User: The target is a BON domain-containing protein from Algibacter luteus: MGLYSFNKNSGVKLIDFDKTEGVANDLELNEALARKLEASINDLCIQVEELKINVVEDIVSVSGLVCDVATKNKVILIIGGTFGISTVNDQIIVEDQEISAQFHTVSSADSLVEN

The starting design is a 77-residue minibinder: SQYDFAKYKNNPDFRKFFDLFIEVKEKVDEEDDDFLDSLVEIAEKLFERFKKENPDLREFFESLYELILLLVEKKKS

Folding the sequences together gives this model.
């Protein structure tokens, strides 16, 4: 878990403010960005259980469950590579497959040589 | 992890490779396969160099390189 800083003036623009449309309030814009970030992650078939993205100003909080650190890093980098985001608040939980395998082994072999 | 976040953010090799990731993400829907293959070739050469020169940041370079490959592969499929 942690805070990751990014350059908010760099990255892919997911929200386009057309001057011919009415002015959306900040809550509506934050929800639209959150949905587009979710779509970006899902489009690459990155598996995050119970993915939740919350946008407040230029800070994005992301939570969910992933199988390894590499998957977590991909999510963070996708979000941080988006224009207008200065901070990603990482609340993702990593369930390491090695840890899961060790737990399964301990249940079977019980305290044999866990440590 | 709570490791020194500033190390990767301010690393010039990481910044160049992150900018390449952003460029691929912006261009993947607009460019033809030959152009994207050229970007992947550049990404591979930079990845091997930057990973070797920055072993403490290998995990982030690996994740960025994998994202570049995923973007291109999805477009080609």
């Amino acid at each position: 878990m942690g805070l990751y800083s990014f350059n908010k003036n760099s990255g892919v623009k997911l929200i386009d403010f057309d001057k011919t449309e009415g002015v959306a309030n900040d809550l509506e814009l934050n929800e639209a960005l959150a949905r587009k970030l979710e779509a970006s992650i899902n489009d690459l078939c990155i598996q995050v259980e119970e993915l939740k993205i919350n946008v407040v100003e230029d800070i994005v909080s992301v939570s969910g469950l992933v199988c390894d650190v590499a998957t977590k890093n991909k999510v963070i980098l996708i979000i941080g590579g988006t224009f207008g985001i200065s901070t990603v608040n990482d609340q993702i939980i990593v369930e390491d497959q090695e840890i899961s395998a060790q737990f399964h082994t301990v249940s079977s072999a019980d305290s044999l040589v866990e440590n | 992890s709570q490791y020194d976040f500033a190390k990767y953010k301010n690393n010039p090799d990481f910044r160049k490779f992150f900018d390449l990731f952003i460029e691929v993400k912006e261009k993947v829907d607009e460019e033809d396969d030959d152009f994207l293959d050229s970007l992947v070739e550049i990404a591979e050469k930079l990845f091997e160099r930057f990973k070797k020169e920055n072993p403490d940041l290998r995990e982030f370079f690996e994740s960025l390189y994998e994202l570049i490959l995923l973007l291109v592969e999805k477009k080609k499929s």

Where does it sit?

Reply: The site combines a target helix carrying Asn73, Lys74, Leu77, Ile78 and Gly81, a strand at Leu3 to Ser5, the following loop through Phe6, Gly11 and Val12, and a patch at Asp43 and Leu44. The binder presents its N-terminal loop and its first and third helices. All structures and outcomes here are computed, with no experimental check.

User: What happens when the binder changes phenylalanine 21 to tyrosine and glutamate 44 to lysine?

Reply: The calculation favors the pair, which becomes the incumbent. Phe21 rests on target Leu77, whereas the more polar Tyr21 only grazes that area, and binder Phe60 picks up Leu77. Position 44 makes no lasting contact either way. Neither change can be credited alone.

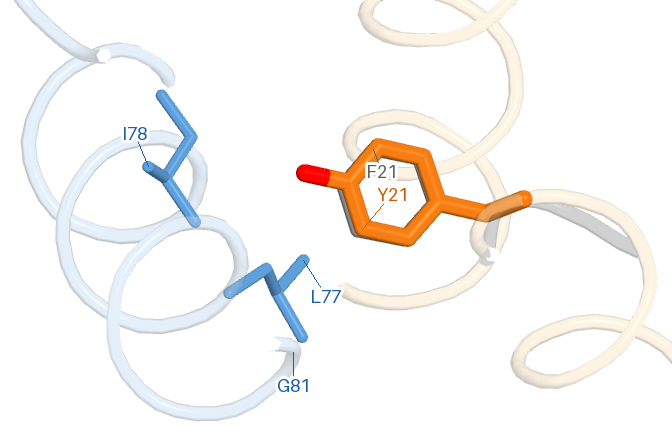
Phenylalanine 21 to tyrosine near target Leu77, Ile78 and Gly81, with the old side chain gray, the new orange and target residues blue. Each close-up shows one of several predicted models, with close polar atoms joined by dashes; only those that persist from model to model count as bonds in the text.

User: Tyrosine 8 to isoleucine, phenylalanine 18 to leucine and glutamate 26 to lysine?

Reply: This round is strongly disfavored. Ile8 gives up tyrosine's packing against target Tyr4 and Phe6 and its hydrogen bond to the Ser5 backbone. Leu18 keeps target Phe6 but loses Leu77, Gly80 and Gly81, while position 26 still meets Val12.

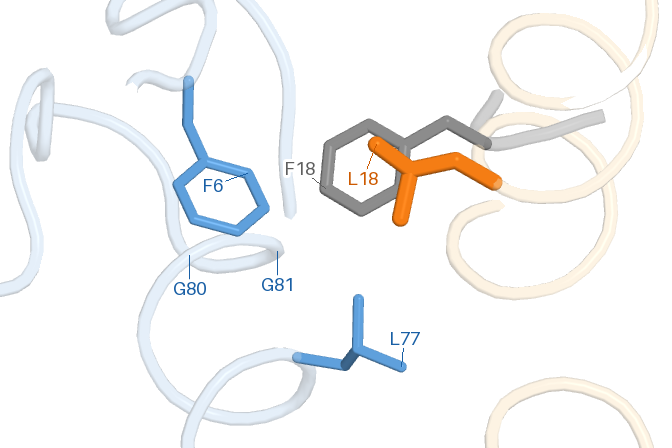
Phenylalanine 18 to leucine, with target Phe6, Leu77, Gly80 and Gly81.

User: Phenylalanine 5 to methionine, alanine 6 to lysine and phenylalanine 18 to methionine?

Reply: These are favored and carried forward. Flexible Met5 lies along target Leu3, Tyr4 and Ser5, a strand that Phe5 only brushes. Lys6 makes no stable contact. Met18 sheds the same contacts as Leu18, so that loss alone probably doesn't explain the previous round.

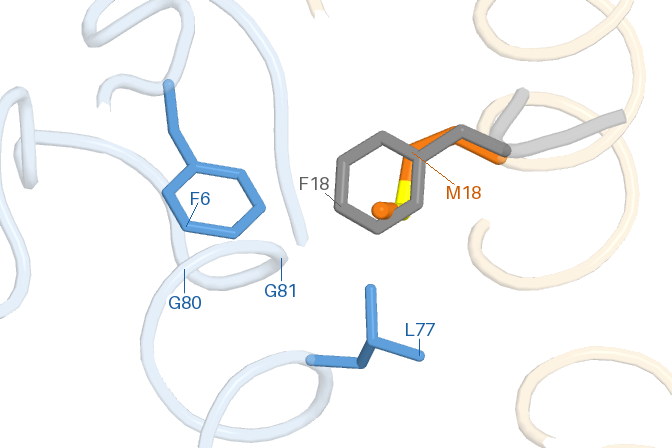
Phenylalanine 18 to methionine, with target Phe6, Leu77, Gly80 and Gly81.

User: Tyrosine 8 to leucine and asparagine 54 to serine?

Reply: The calculation favors them, giving a new incumbent. Leu8 keeps the packing on target Tyr4 and Phe6 and pairs backbone to backbone with Ser5. Binder Lys6 now forms backbone hydrogen bonds with Leu3 and Ser5, suggesting that strand-like pairing helps. Position 54 stays off the interface.

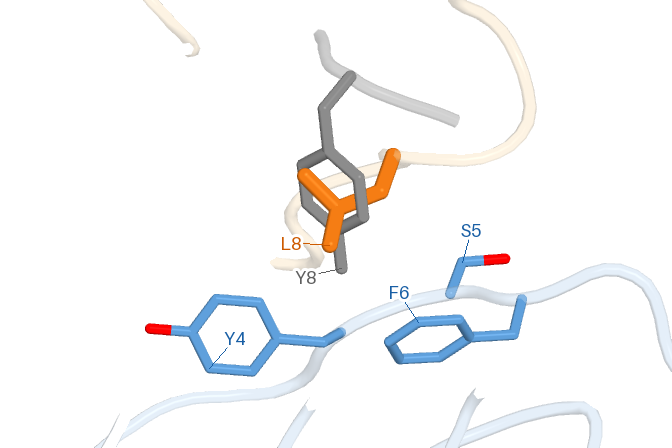
Tyrosine 8 to leucine, with target Tyr4, Ser5 and Phe6.

User: Glutamine 2 to asparagine and aspartate 32 to proline?

Reply: The outcome is about level, so the incumbent stays. Neither original residue holds the target, and among the replacements only Asn2 skims it, at Met1.

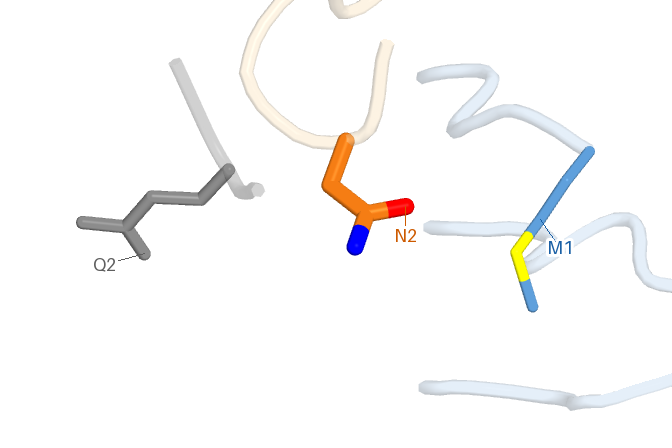
Glutamine 2 to asparagine near target Met1, with the old binder overlaid on the new pose.

User: Serine 1 to alanine and isoleucine 22 to methionine?

Reply: They are heavily disfavored. Position 1 remains free, and Met22 meets target Gly11 and Val12 as isoleucine does. However, binder Leu8 loses its backbone bond to Ser5 and Met18 leaves Phe6. Perhaps the longer side chain shifts the fit.

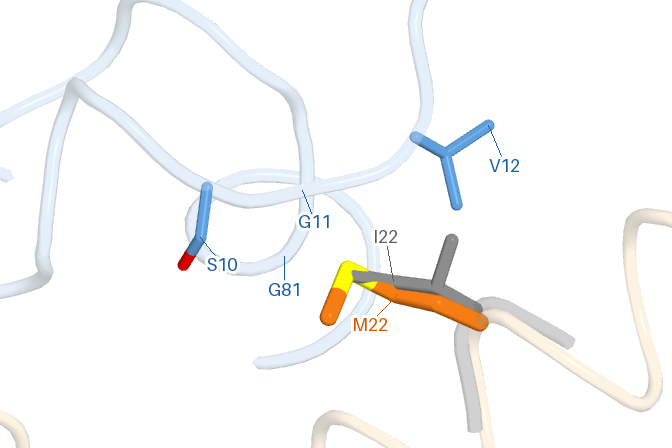
Isoleucine 22 to methionine, with target Ser10, Gly11, Val12 and Gly81.

User: Glutamine 2 to tyrosine, glutamate 59 to leucine and phenylalanine 60 to tryptophan?

Reply: The calculation has no real preference, and the incumbent stands. The larger Trp60 retains target Tyr4, Asn73 and Leu77 and adds Ile76, but binder Lys6 loses its strand pairing, possibly offsetting that. Position 2 remains free and position 59 marginal.

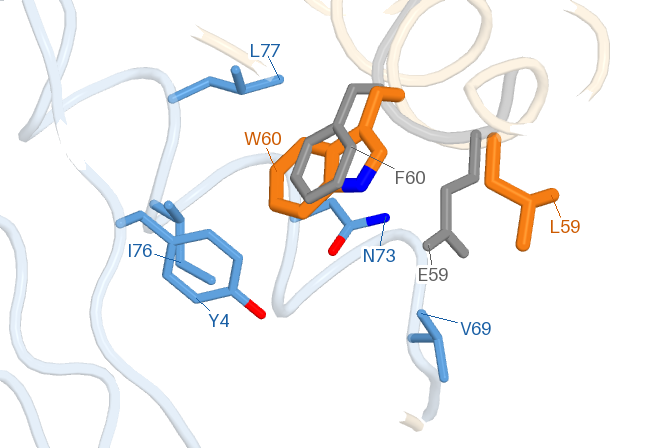
Phenylalanine 60 to tryptophan and glutamate 59 to leucine, with target Tyr4, Val69, Asn73, Ile76 and Leu77.

User: Aspartate 19 to glutamate and leucine 64 to tryptophan?

Reply: This pair is sharply disfavored. Glu19 drops a faint contact with target Ser10. Trp64 still meets Leu77, but its bulk may displace neighbors: binder Ile22 loses Val12, and Glu66 stops packing against target Lys74.

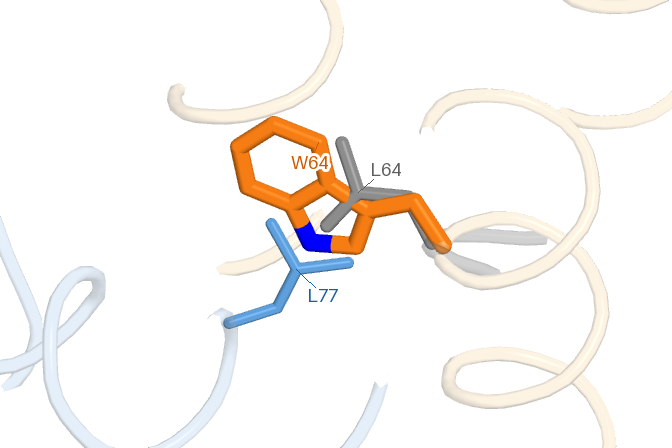
Leucine 64 to tryptophan beside target Leu77.

User: Lysine 6 to histidine, leucine 8 to tryptophan and serine 63 to aspartate?

Reply: The calculation disfavors them by a wide margin. Asp63 gains a hydrogen bond to target Asn73 and a salt bridge to target Lys74. But His6 lets go of the strand, Trp8 keeps only its packing, and binder Lys9 loses its backbone bond to Ser5. The lost pairing likely outweighs the gains.

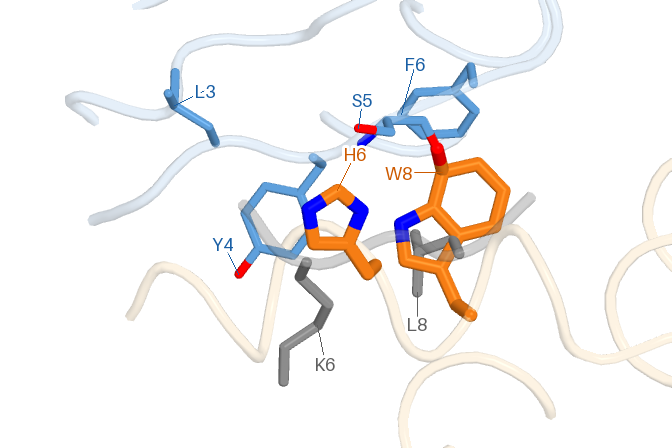
Leucine 8 to tryptophan and lysine 6 to histidine, with target Leu3, Tyr4, Ser5 and Phe6.

User: Glutamate 59 to lysine and the binder's lysine 74 to glycine?

Reply: The result is strongly disfavored. Position 59 still just grazes target Asn73. Gly74 abandons target Asp43, an acidic partner suited to lysine, and glycine may also loosen the helix. Farther away, binder Lys6 and Lys7 lose contacts with the strand.

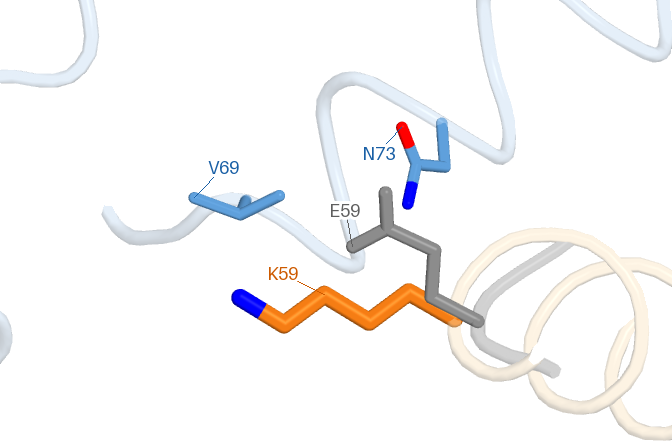
Glutamate 59 to lysine, with target Val69 and Asn73.

User: Glutamate 26 to aspartate and phenylalanine 60 to tyrosine?

Reply: Neither favored nor disfavored, they leave the incumbent in place. Shorter Asp26 loses a light touch on the target loop, and Tyr60 keeps Tyr4 and Asn73 but not Leu77. Binder Leu8 and Lys9 lose backbone bonds, though new hydrogen bonds from Lys9 to Ser5 and Glu59 to Asn73 may compensate.

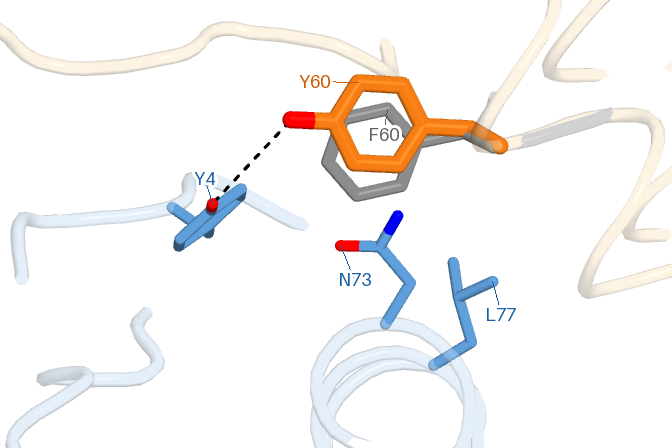
Phenylalanine 60 to tyrosine, with target Tyr4, Asn73 and Leu77.

User: Phenylalanine 14 to valine and leucine 67 to glutamine?

Reply: They are heavily disfavored, and the binder's placement becomes uncertain. In the incumbent, Phe14 covers target Phe6 and Leu77, while Leu67 covers target Lys74, Leu77 and Ile78. Shrinking one and making the other polar plausibly undermines this hydrophobic center.

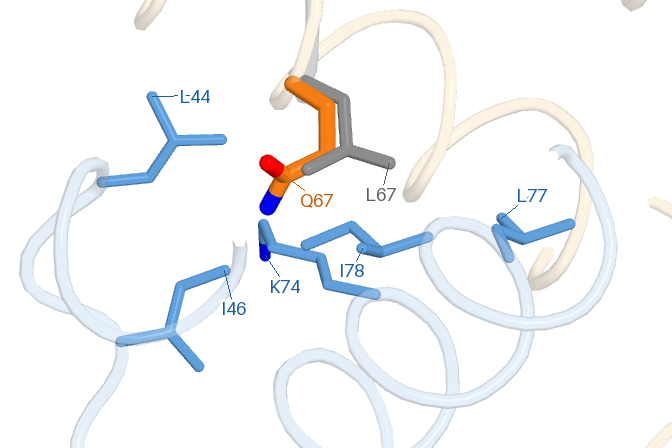
Leucine 67 to glutamine, overlaid on the earlier design's pose, with target Leu44, Ile46, Lys74, Leu77 and Ile78.

User: Leucine 8 to isoleucine with serine 63 to aspartate?

Reply: The calculation disfavors this pair. Asp63 again bonds with target Asn73 and Lys74. Ile8 keeps Tyr4 but loses Phe6 and the backbone bond to Ser5, as does binder Lys9 with its own Ser5 bond. Branching close to the backbone may fit poorly here.

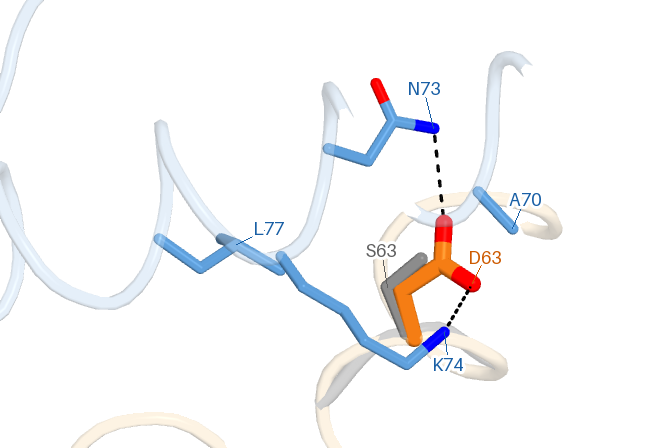
Serine 63 to aspartate, with target Ala70, Asn73, Lys74 and Leu77.

User: Isoleucine 22 to tyrosine and leucine 64 to tryptophan?

Reply: The combination is strongly disfavored, with no reliable pose to inspect. Large rings replace compact side chains that meet target Gly11, Val12 and Leu77, so crowding is a reasonable guess.

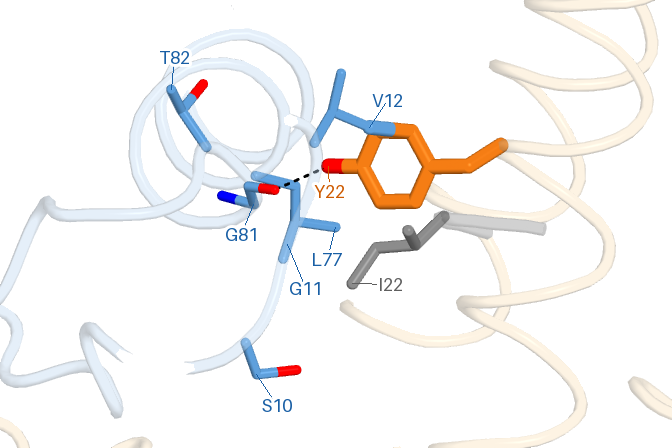
Isoleucine 22 to tyrosine, with target Ser10, Gly11, Val12, Leu77, Gly81 and Thr82.

User: Leucine 8 to isoleucine, phenylalanine 60 to leucine and leucine 64 to glycine?

Reply: These are sharply disfavored. Ile8 again loses target Phe6 and Ser5, Leu60 no longer reaches Tyr4, and Gly64 hardly meets Leu77. Both the strand pairing and the hydrophobic cover thin out.

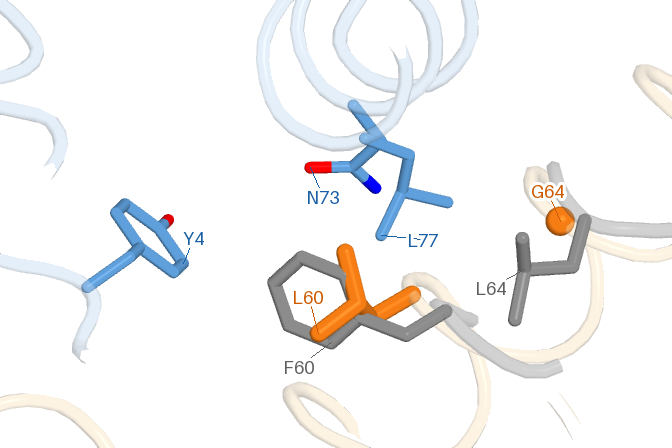
Phenylalanine 60 to leucine and leucine 64 to glycine, with target Tyr4, Asn73 and Leu77.

User: Glutamine 2 to isoleucine and isoleucine 22 to histidine?

Reply: The calculation strongly disfavors them. Ile2 gains a backbone bond to target Met1, but the more polar His22 trades Val12 for Gly81, and binder Leu8 loses its bond to Ser5.

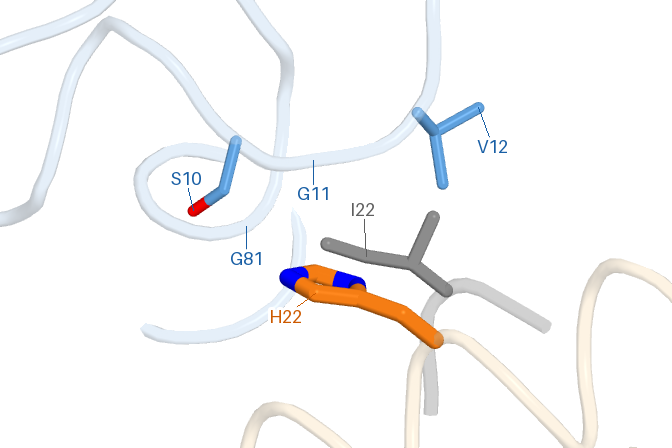
Isoleucine 22 to histidine, with target Ser10, Gly11, Val12 and Gly81.

User: Which design is best overall?

Reply: The incumbent from round four, strongly favored over the start and with a confidently predicted interface. It carries Met5, Lys6, Leu8, Met18, Tyr21, Lys44 and Ser54: SQYDMKKLKNNPDFRKFMDLYIEVKEKVDEEDDDFLDSLVEIAKKLFERFKKESPDLREFFESLYELILLLVEKKKS

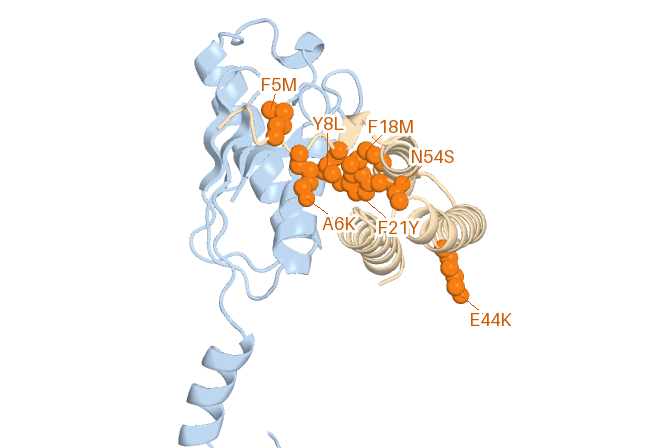
The final complex, target pale blue and binder pale orange, with side chains differing from the start as orange spheres.

User: What does this target want from a binder?

Reply: The predictions favor a loop pairing with the target's Leu3 to Ser5 backbone through binder Lys6, Leu8 and Lys9, with Met5 packed alongside. They favor hydrophobic cover of target Phe6, Leu77 and Ile78 by Phe14, Met18, Leu64 and Leu67, plus an aromatic ring at 60 reaching Tyr4. Binder Ile22 suits the Gly11 and Val12 loop. Along the third helix, Glu66 meets target Lys74, Leu71 meets Leu44, and binder Lys74 meets Asp43.

They point away from isoleucine or tryptophan at 8, larger or polar residues at 22, tryptophan or glycine at 64, a smaller residue at 14 with a polar one at 67, and glycine at 74. Because changes always come in groups, these single-position lessons remain inferences.